The target is a DUF3786 domain-containing protein, possibly a single domain of it. Its binding site spans strands, helices and loops, and the binder is a 117-residue nanobody.

Target sequence: MANRARMRGFATPKLSFAHRNHRGDLELCVPHRMALLPLSTLRRLARPDRCTAKPSAKIELPALSSVATILGWRFLIFDKTVLETIAAAHAVFTDESGYRLAELNEGPYVTGFLKALQAPAVRRAISADRDDDKPGEPMLLLAPAICFAGLWIRHQDSDKDFILPMDPNLLPAFHNVTPTEVLTALVRASIAVPTDSASAG

Starting nanobody: EVQLVESGGGLVQPGGSLRLSCAASGGTFNSPSMGWFRQAPGKEREFVAAINDIVIFDAYADSVKGRFTISADNSKNTAYLQMNSLKPEDTAVYYCAKAEKGKPLDWGQGTLVTVSS

Here is the predicted structure of the unmutated complex.
């Protein structure tokens, strides 16, 4: 009982999911990995050397896959009684029991993620109907300091990769954008993030 | 308004197979999820399977996993439930359901499946 208020997110989110699913009405579905671009990573990429402040039309950037950090698996939560997806949870690894489920985000980009998954280009990419071609892997790309989330379809051939942004503030939402375009936009936006952007309080 | 019509039910021996169909008409077949439920005599309606064919997502009740397969054909506005290795406890009226965000499920009229020797 007392542990619920002080738990480190591992046990509390798991217990919350178990309590919600006591009738078996919920199902985990649509497994996908999460990838993170921390602000510190983006700012290092923005420094072309000697901290030039000049915005350049040409920023030499590495491949997105080489700088994104894989955080683990995330699942959507499907409610069988209404046939709708209502939330998301991420799996956290623990040394003692392997993976556990924790709720990460129940907010608005569950709907955005589902909308992105329905895009025709995504459907084509995750289908395995083309012989030897491996299907694209859906991933959630996050840059939380910039409030960016997007669906990243990752392929063995990275030239086939594309991203559907879910946040309209930085890039056109639900339009196919290349990983290079996304990373460029995120790096540029990272320069503008103030150290204390919420200091109005 | 969407109308859902189930078909393919009938009498089958244990271990047999049936394929149920659910044809949608009278509206747009744009729901992200369709599903099957069943109701045995004297029991509550229970979930059987669901699919969203746009994102290649499906889910099954534990009692039918490995035996039943749900699929959909959007060009025909039809969902299917392939039922293999049928058991007497699968005897029920099977209902198709279709979700539309923010609205109650649309239901079909049901099709009877009887598994009996």

Numbering runs sequentially along each chain, without an antibody scheme. The target's site includes Glu27, Cys29, Phe78 and Leu83 on strands, Leu117, Gln118, Arg123 and Ile126 on helices, and Val30, Lys80, Val82 and the N-terminal segment in loops. Structures and binding changes alike come from a computer model's assessment of each variant, and none is measured. Each candidate is built on the template, meaning the best design so far.

Engineered into the starting template, the CDR2 replacements isoleucine 54 to glutamine and phenylalanine 57 to tryptophan roughly preserve predicted binding. Gln54 only grazes the target's Gln118, while Trp57 keeps target Cys29 and Val30 but gives up Phe78. New hydrogen bonds to target Thr85 and Arg123 may compensate. Neither replacement is kept.

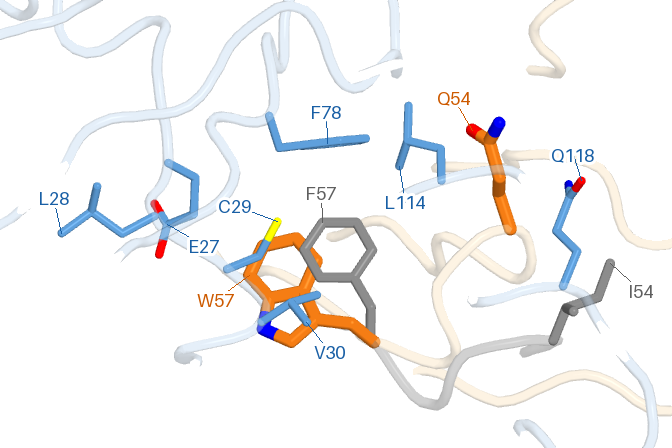
Isoleucine 54 to glutamine and phenylalanine 57 to tryptophan, with old side chains gray, new ones orange, and target residues including Cys29, Phe78 and Gln118 blue. Only one of the repeated predictions is pictured each time, with dashes for its possible hydrogen bonds; the text goes by what most predictions agree on, which may be fewer bonds.

Where isoleucine 56 goes to valine and glycine 102 to leucine, predicted affinity slips. In the template, CDR2's Ile56 rests on target Ile126, and CDR3's Gly102 skims target Glu84. The candidate cannot be placed reliably, so contacts offer no explanation.

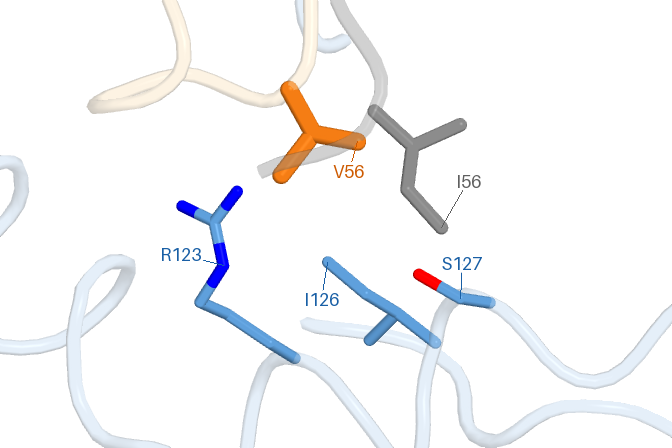
Isoleucine 56 to valine, near target Arg123 and Ile126.

Changing serine 33 to glutamate and valine 55 to leucine appears inconsequential for modelled binding. In CDR1, Glu33 loses serine's hydrogen bond to the backbone of target Leu83. In CDR2, Leu55 trades target Gln118 for Val30 and Leu114, nonpolar contacts that may offset the loss. The template stands.

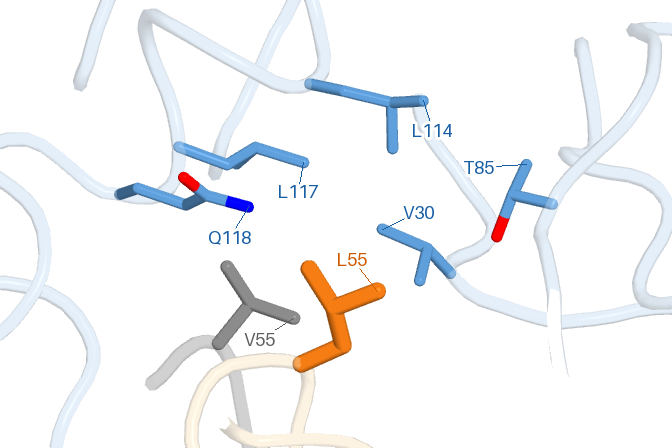
Valine 55 to leucine, among target Val30, Leu114 and Leu117.

For isoleucine 54 to leucine with leucine 105 to arginine, the affinity prediction is flat. Leu54 still meets target Gln118. In CDR3, Arg105 exchanges nonpolar contact with target Val82 and Leu83 for hydrogen bonds to the backbone of Thr81 and Val82, seemingly an even trade. Neither is retained.

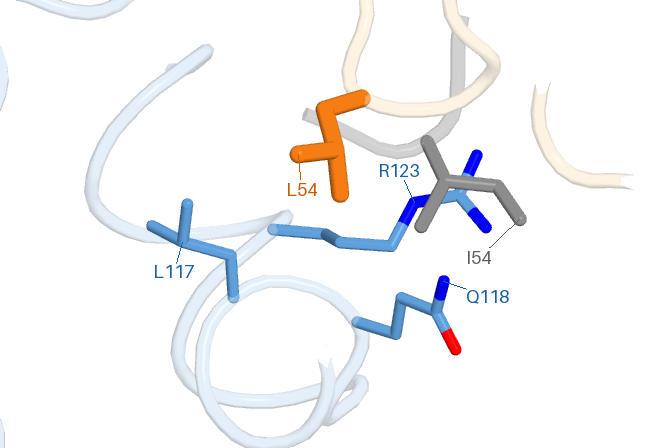
Isoleucine 54 to leucine, beside target Gln118 and Arg123.

In a word, the prediction for serine 33 to asparagine with isoleucine 56 to phenylalanine is better. Asn33 keeps the hydrogen bond to target Leu83, Phe56 only brushes target Ile126, and the binder's Val55 gains target Val30. These contacts do not reveal which replacement helps. Both enter the template.

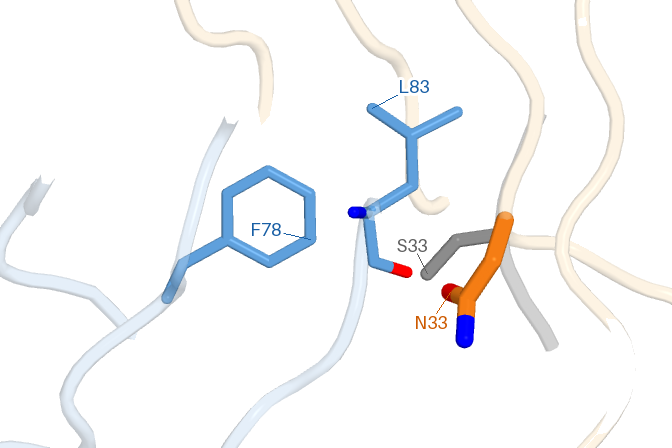
Serine 33 to asparagine, with target Phe78 and Leu83.

In the presence of valine 55 to tyrosine and phenylalanine 57 to isoleucine, modelled binding appears diminished. Tyr55 leaves target Val30 and Leu117 for Leu114 and a hydrogen bond to Gln118, while Ile57 loses target Glu27. The new bond apparently does not repay the lost packing.

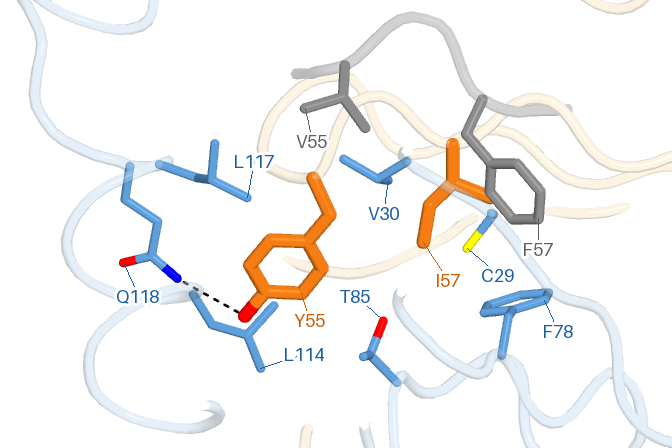
Valine 55 to tyrosine and phenylalanine 57 to isoleucine, with target Val30, Phe78 and Gln118.

Built into the template, glycine 35 to aspartate greatly loosens predicted binding. Gly35 of CDR1 lies just within reach of target Leu83, and the candidate has no dependable placement. Plausibly, a charged side chain fits poorly beside that leucine.

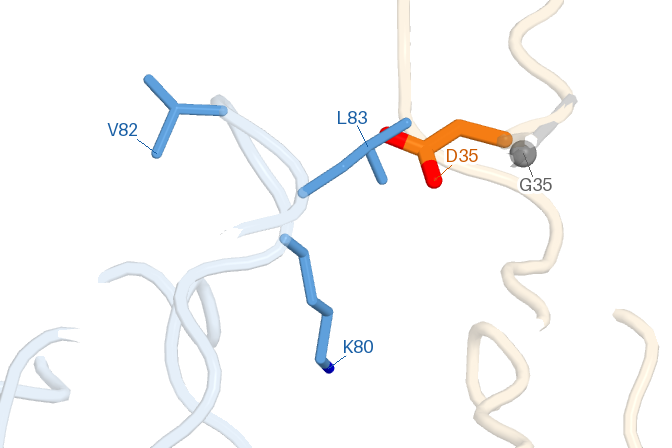
Glycine 35 to aspartate, laid onto the earlier design's pose beside target Lys80, Val82 and Leu83.

Where valine 55 goes to tyrosine and phenylalanine 57 to alanine, expected affinity falls. Tyr55 now reaches target Val30, Ile126 and Pro138, but Ala57 abandons target Glu27, Cys29 and Phe78. Tyrosine's bulk, alanine's short reach or both could be responsible.

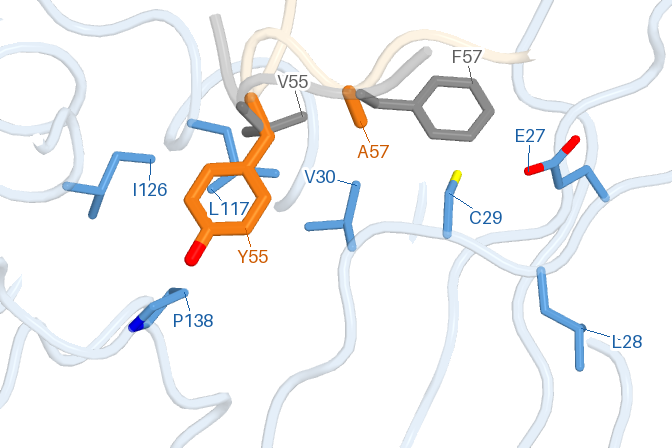
Valine 55 to tyrosine and phenylalanine 57 to alanine, with target Cys29, Val30 and Pro138.

On its own, phenylalanine 57 to leucine appears highly beneficial to predicted binding. Leu57 keeps target Phe78 while releasing Glu27 and Cys29. Around it, the binder's Asn52 gains target Phe78, Val55 trades target Leu117 for Cys29, and Phe56 reaches target Met7. A smaller but still hydrophobic side chain may let the whole loop settle more snugly. This becomes the template.

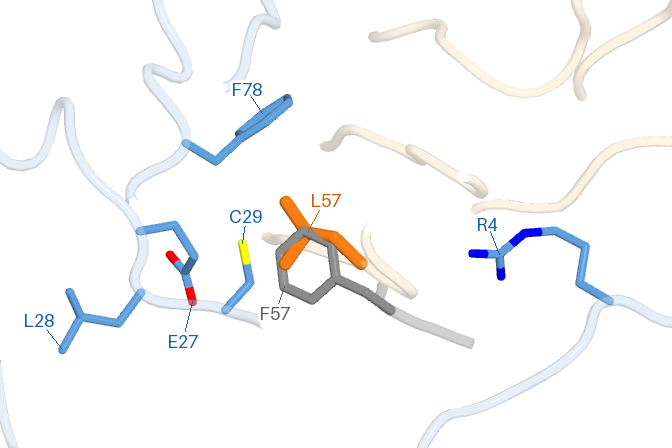
Phenylalanine 57 to leucine, with target Glu27, Cys29 and Phe78.

For asparagine 52 to aspartate with isoleucine 54 to valine, computed affinity stays about level. Asp52 still lies against target Phe78, and Val54 retains target Gln118 and a backbone hydrogen bond to Arg123. Similar shapes seem to do the same work, and the template is unchanged.

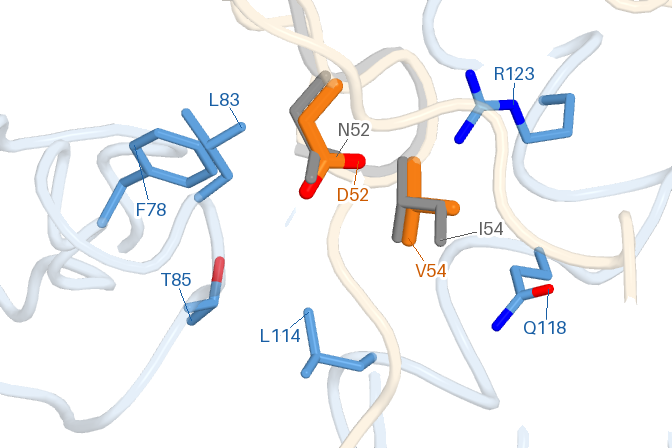
Asparagine 52 to aspartate and isoleucine 54 to valine, with target Phe78, Gln118 and Arg123.

Summed up briefly, isoleucine 54 to valine with leucine 57 to serine is predicted to be far worse. Ser57 loses target Phe78, Val54 moves from target Gln118 and Arg123 to Leu114, and the binder's Phe56 leaves target Met7. Since Val54 is tolerated in the previous candidate, the small polar serine is the likelier cause.

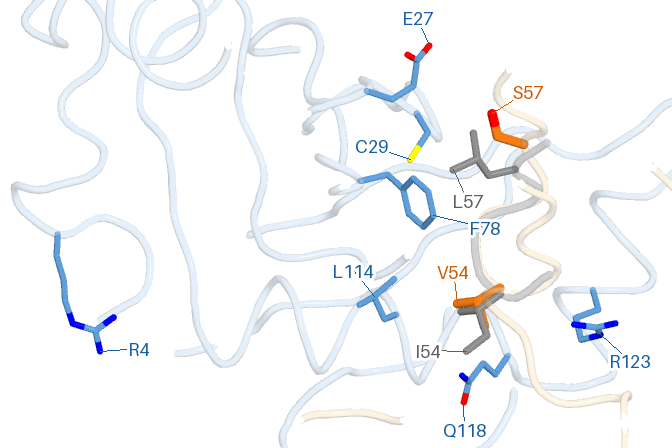
Isoleucine 54 to valine and leucine 57 to serine, with target Phe78, Leu114 and Gln118.

With serine 31 to phenylalanine and glutamate 100 to proline in place, modelled binding appears enhanced. Ser31 of CDR1 has no lasting partner, whereas Phe31 lies against target Gln118 and Arg123, whose long side chains offer a ring some surface to cover. Pro100 of CDR3, like the glutamate, only skims target Glu84. The ring is the more visible explanation, though proline could stiffen its loop. Both are carried forward.

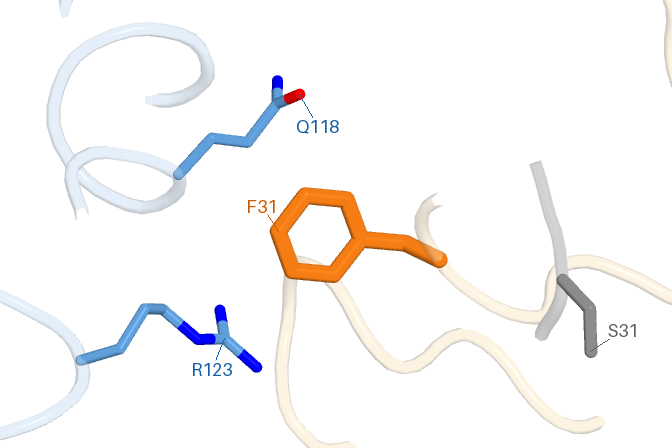
Serine 31 to phenylalanine, with target Gln118 and Arg123.

Introduced into this template, phenylalanine 31 to arginine and phenylalanine 56 to serine sharply weaken predicted binding. The template's Phe56 spans target Ala5, Arg6, Met7, Arg123 and Ile126, but neither new side chain holds a contact. Salt bridges from the binder's Asp53 and Asp58 to target Arg4 also vanish.

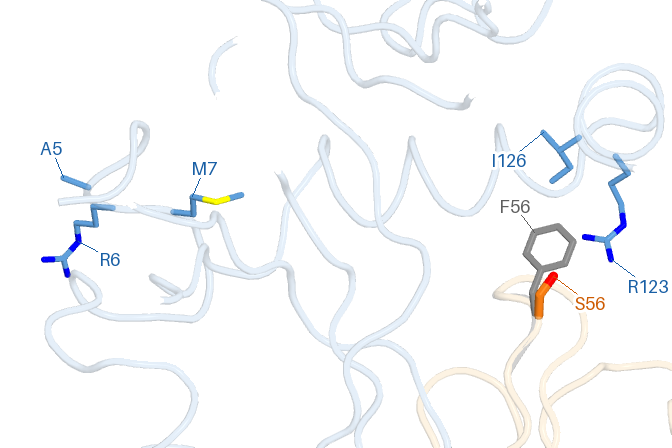
Phenylalanine 56 to serine, with target Ala5, Arg6, Met7, Arg123 and Ile126.

Where asparagine 52 goes to serine and phenylalanine 56 to leucine, computed affinity drops steeply. Ser52 keeps target Phe78, but Leu56 holds only target Ile126, and the binder's Ile51 loses target Arg4. This suggests that a hydrophobic side chain without the ring's breadth cannot hold the target's N-terminal segment.

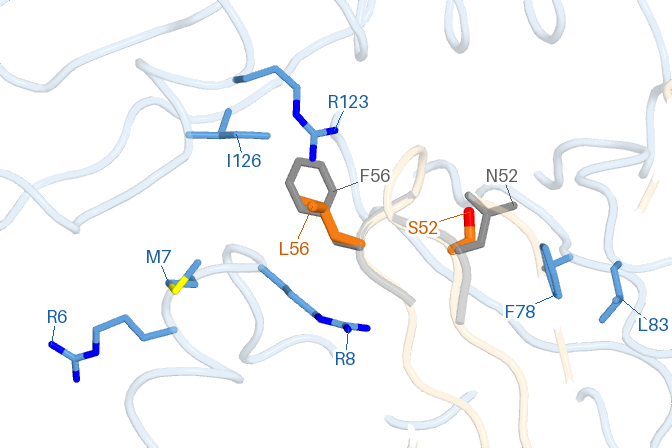
Asparagine 52 to serine and phenylalanine 56 to leucine, with target Met7, Phe78 and Ile126.

Changing alanine 50 to methionine and alanine 59 to arginine, both in CDR2, appears severely detrimental to predicted binding. Met50 adds target Lys80 to its Phe78 contact, and Arg59 forms a salt bridge with target Glu27. Yet contacts with target Arg4 and Ala5 are lost elsewhere, perhaps because the added bulk displaces the loop.

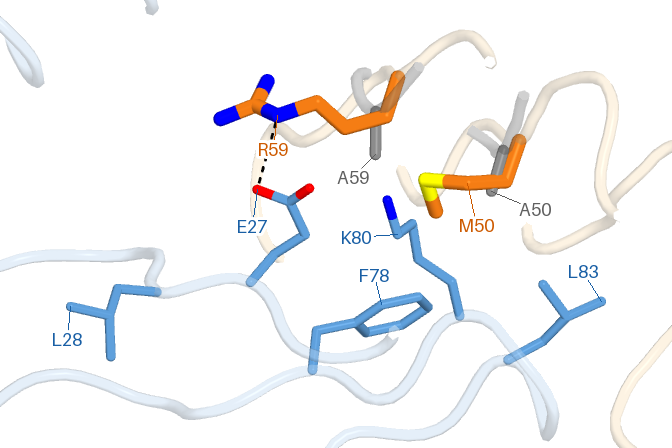
Alanine 50 to methionine and alanine 59 to arginine, with target Glu27, Phe78 and Lys80.

For phenylalanine 31 to arginine with phenylalanine 56 to glycine, the affinity prediction is far lower. Both positions disengage, and the salt bridges to target Arg4 disappear. Glycine has no side chain to replace the ring, and arginine may be unwelcome near target Arg123, but their effects are not separated.

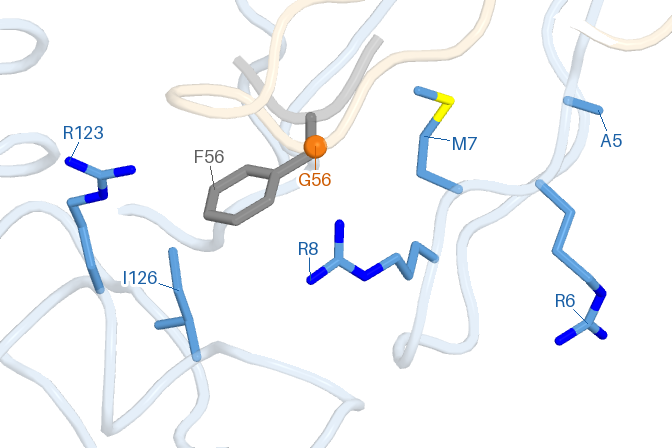
Phenylalanine 56 to glycine, with target Arg6, Met7 and Ile126.

Put simply, phenylalanine 56 to valine with leucine 57 to phenylalanine is predicted to be much worse. Val56 reaches only target Ile126, and Phe57 swaps target Phe78 for Cys29. The nanobody shifts, losing contacts with target Arg4 and Gln118. A ring at 57 evidently does not substitute for one at 56.

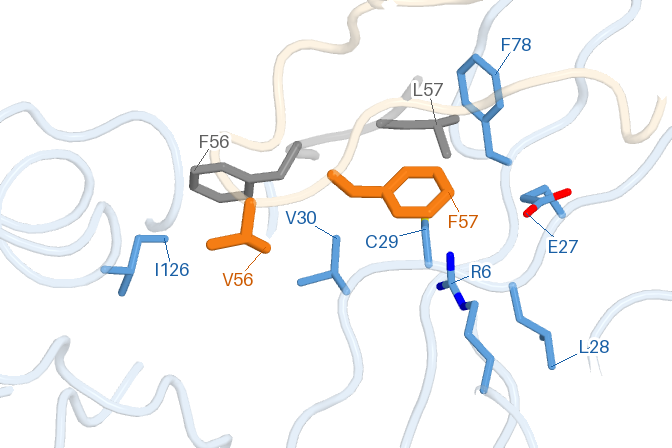
Phenylalanine 56 to valine and leucine 57 to phenylalanine, with target Cys29, Phe78 and Ile126.

The best design overall carries serine 31 to phenylalanine, serine 33 to asparagine, isoleucine 56 to phenylalanine, phenylalanine 57 to leucine and glutamate 100 to proline. It is predicted to bind far better than the start, with a confidently modelled interface.

Final nanobody: EVQLVESGGGLVQPGGSLRLSCAASGGTFNFPNMGWFRQAPGKEREFVAAINDIVFLDAYADSVKGRFTISADNSKNTAYLQMNSLKPEDTAVYYCAKAPKGKPLDWGQGTLVTVSS

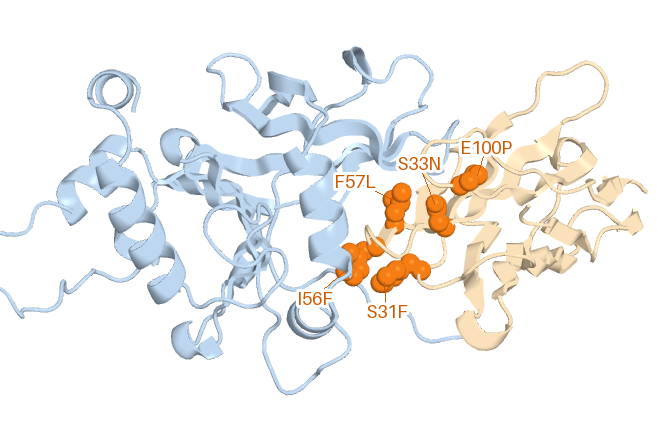
The whole final complex, with the target pale blue, the binder pale orange and side chains differing from the start as orange spheres.

The predictions favor an interface carried by CDR2. Binder position 56 suits a phenylalanine linking the target's N-terminal segment to its Arg123 and Ile126, and position 57 suits leucine against target Phe78, the only gain traced to a single replacement. The binder's Asp53 and Asp58 pair with target Arg4. Outside that loop, the favored design sets a ring at 31 against target Gln118 and Arg123, and its nonpolar Phe37, Ala99 and Leu105 around target Leu83. Binder position 54 accepts several side chains.

The predictions argue against aspartate at binder position 35 and, on the evidence of paired replacements, against smaller residues at 56, alanine or serine at 57, tyrosine at 55, and bulk at 50 and 59 together, even where that bulk adds a salt bridge.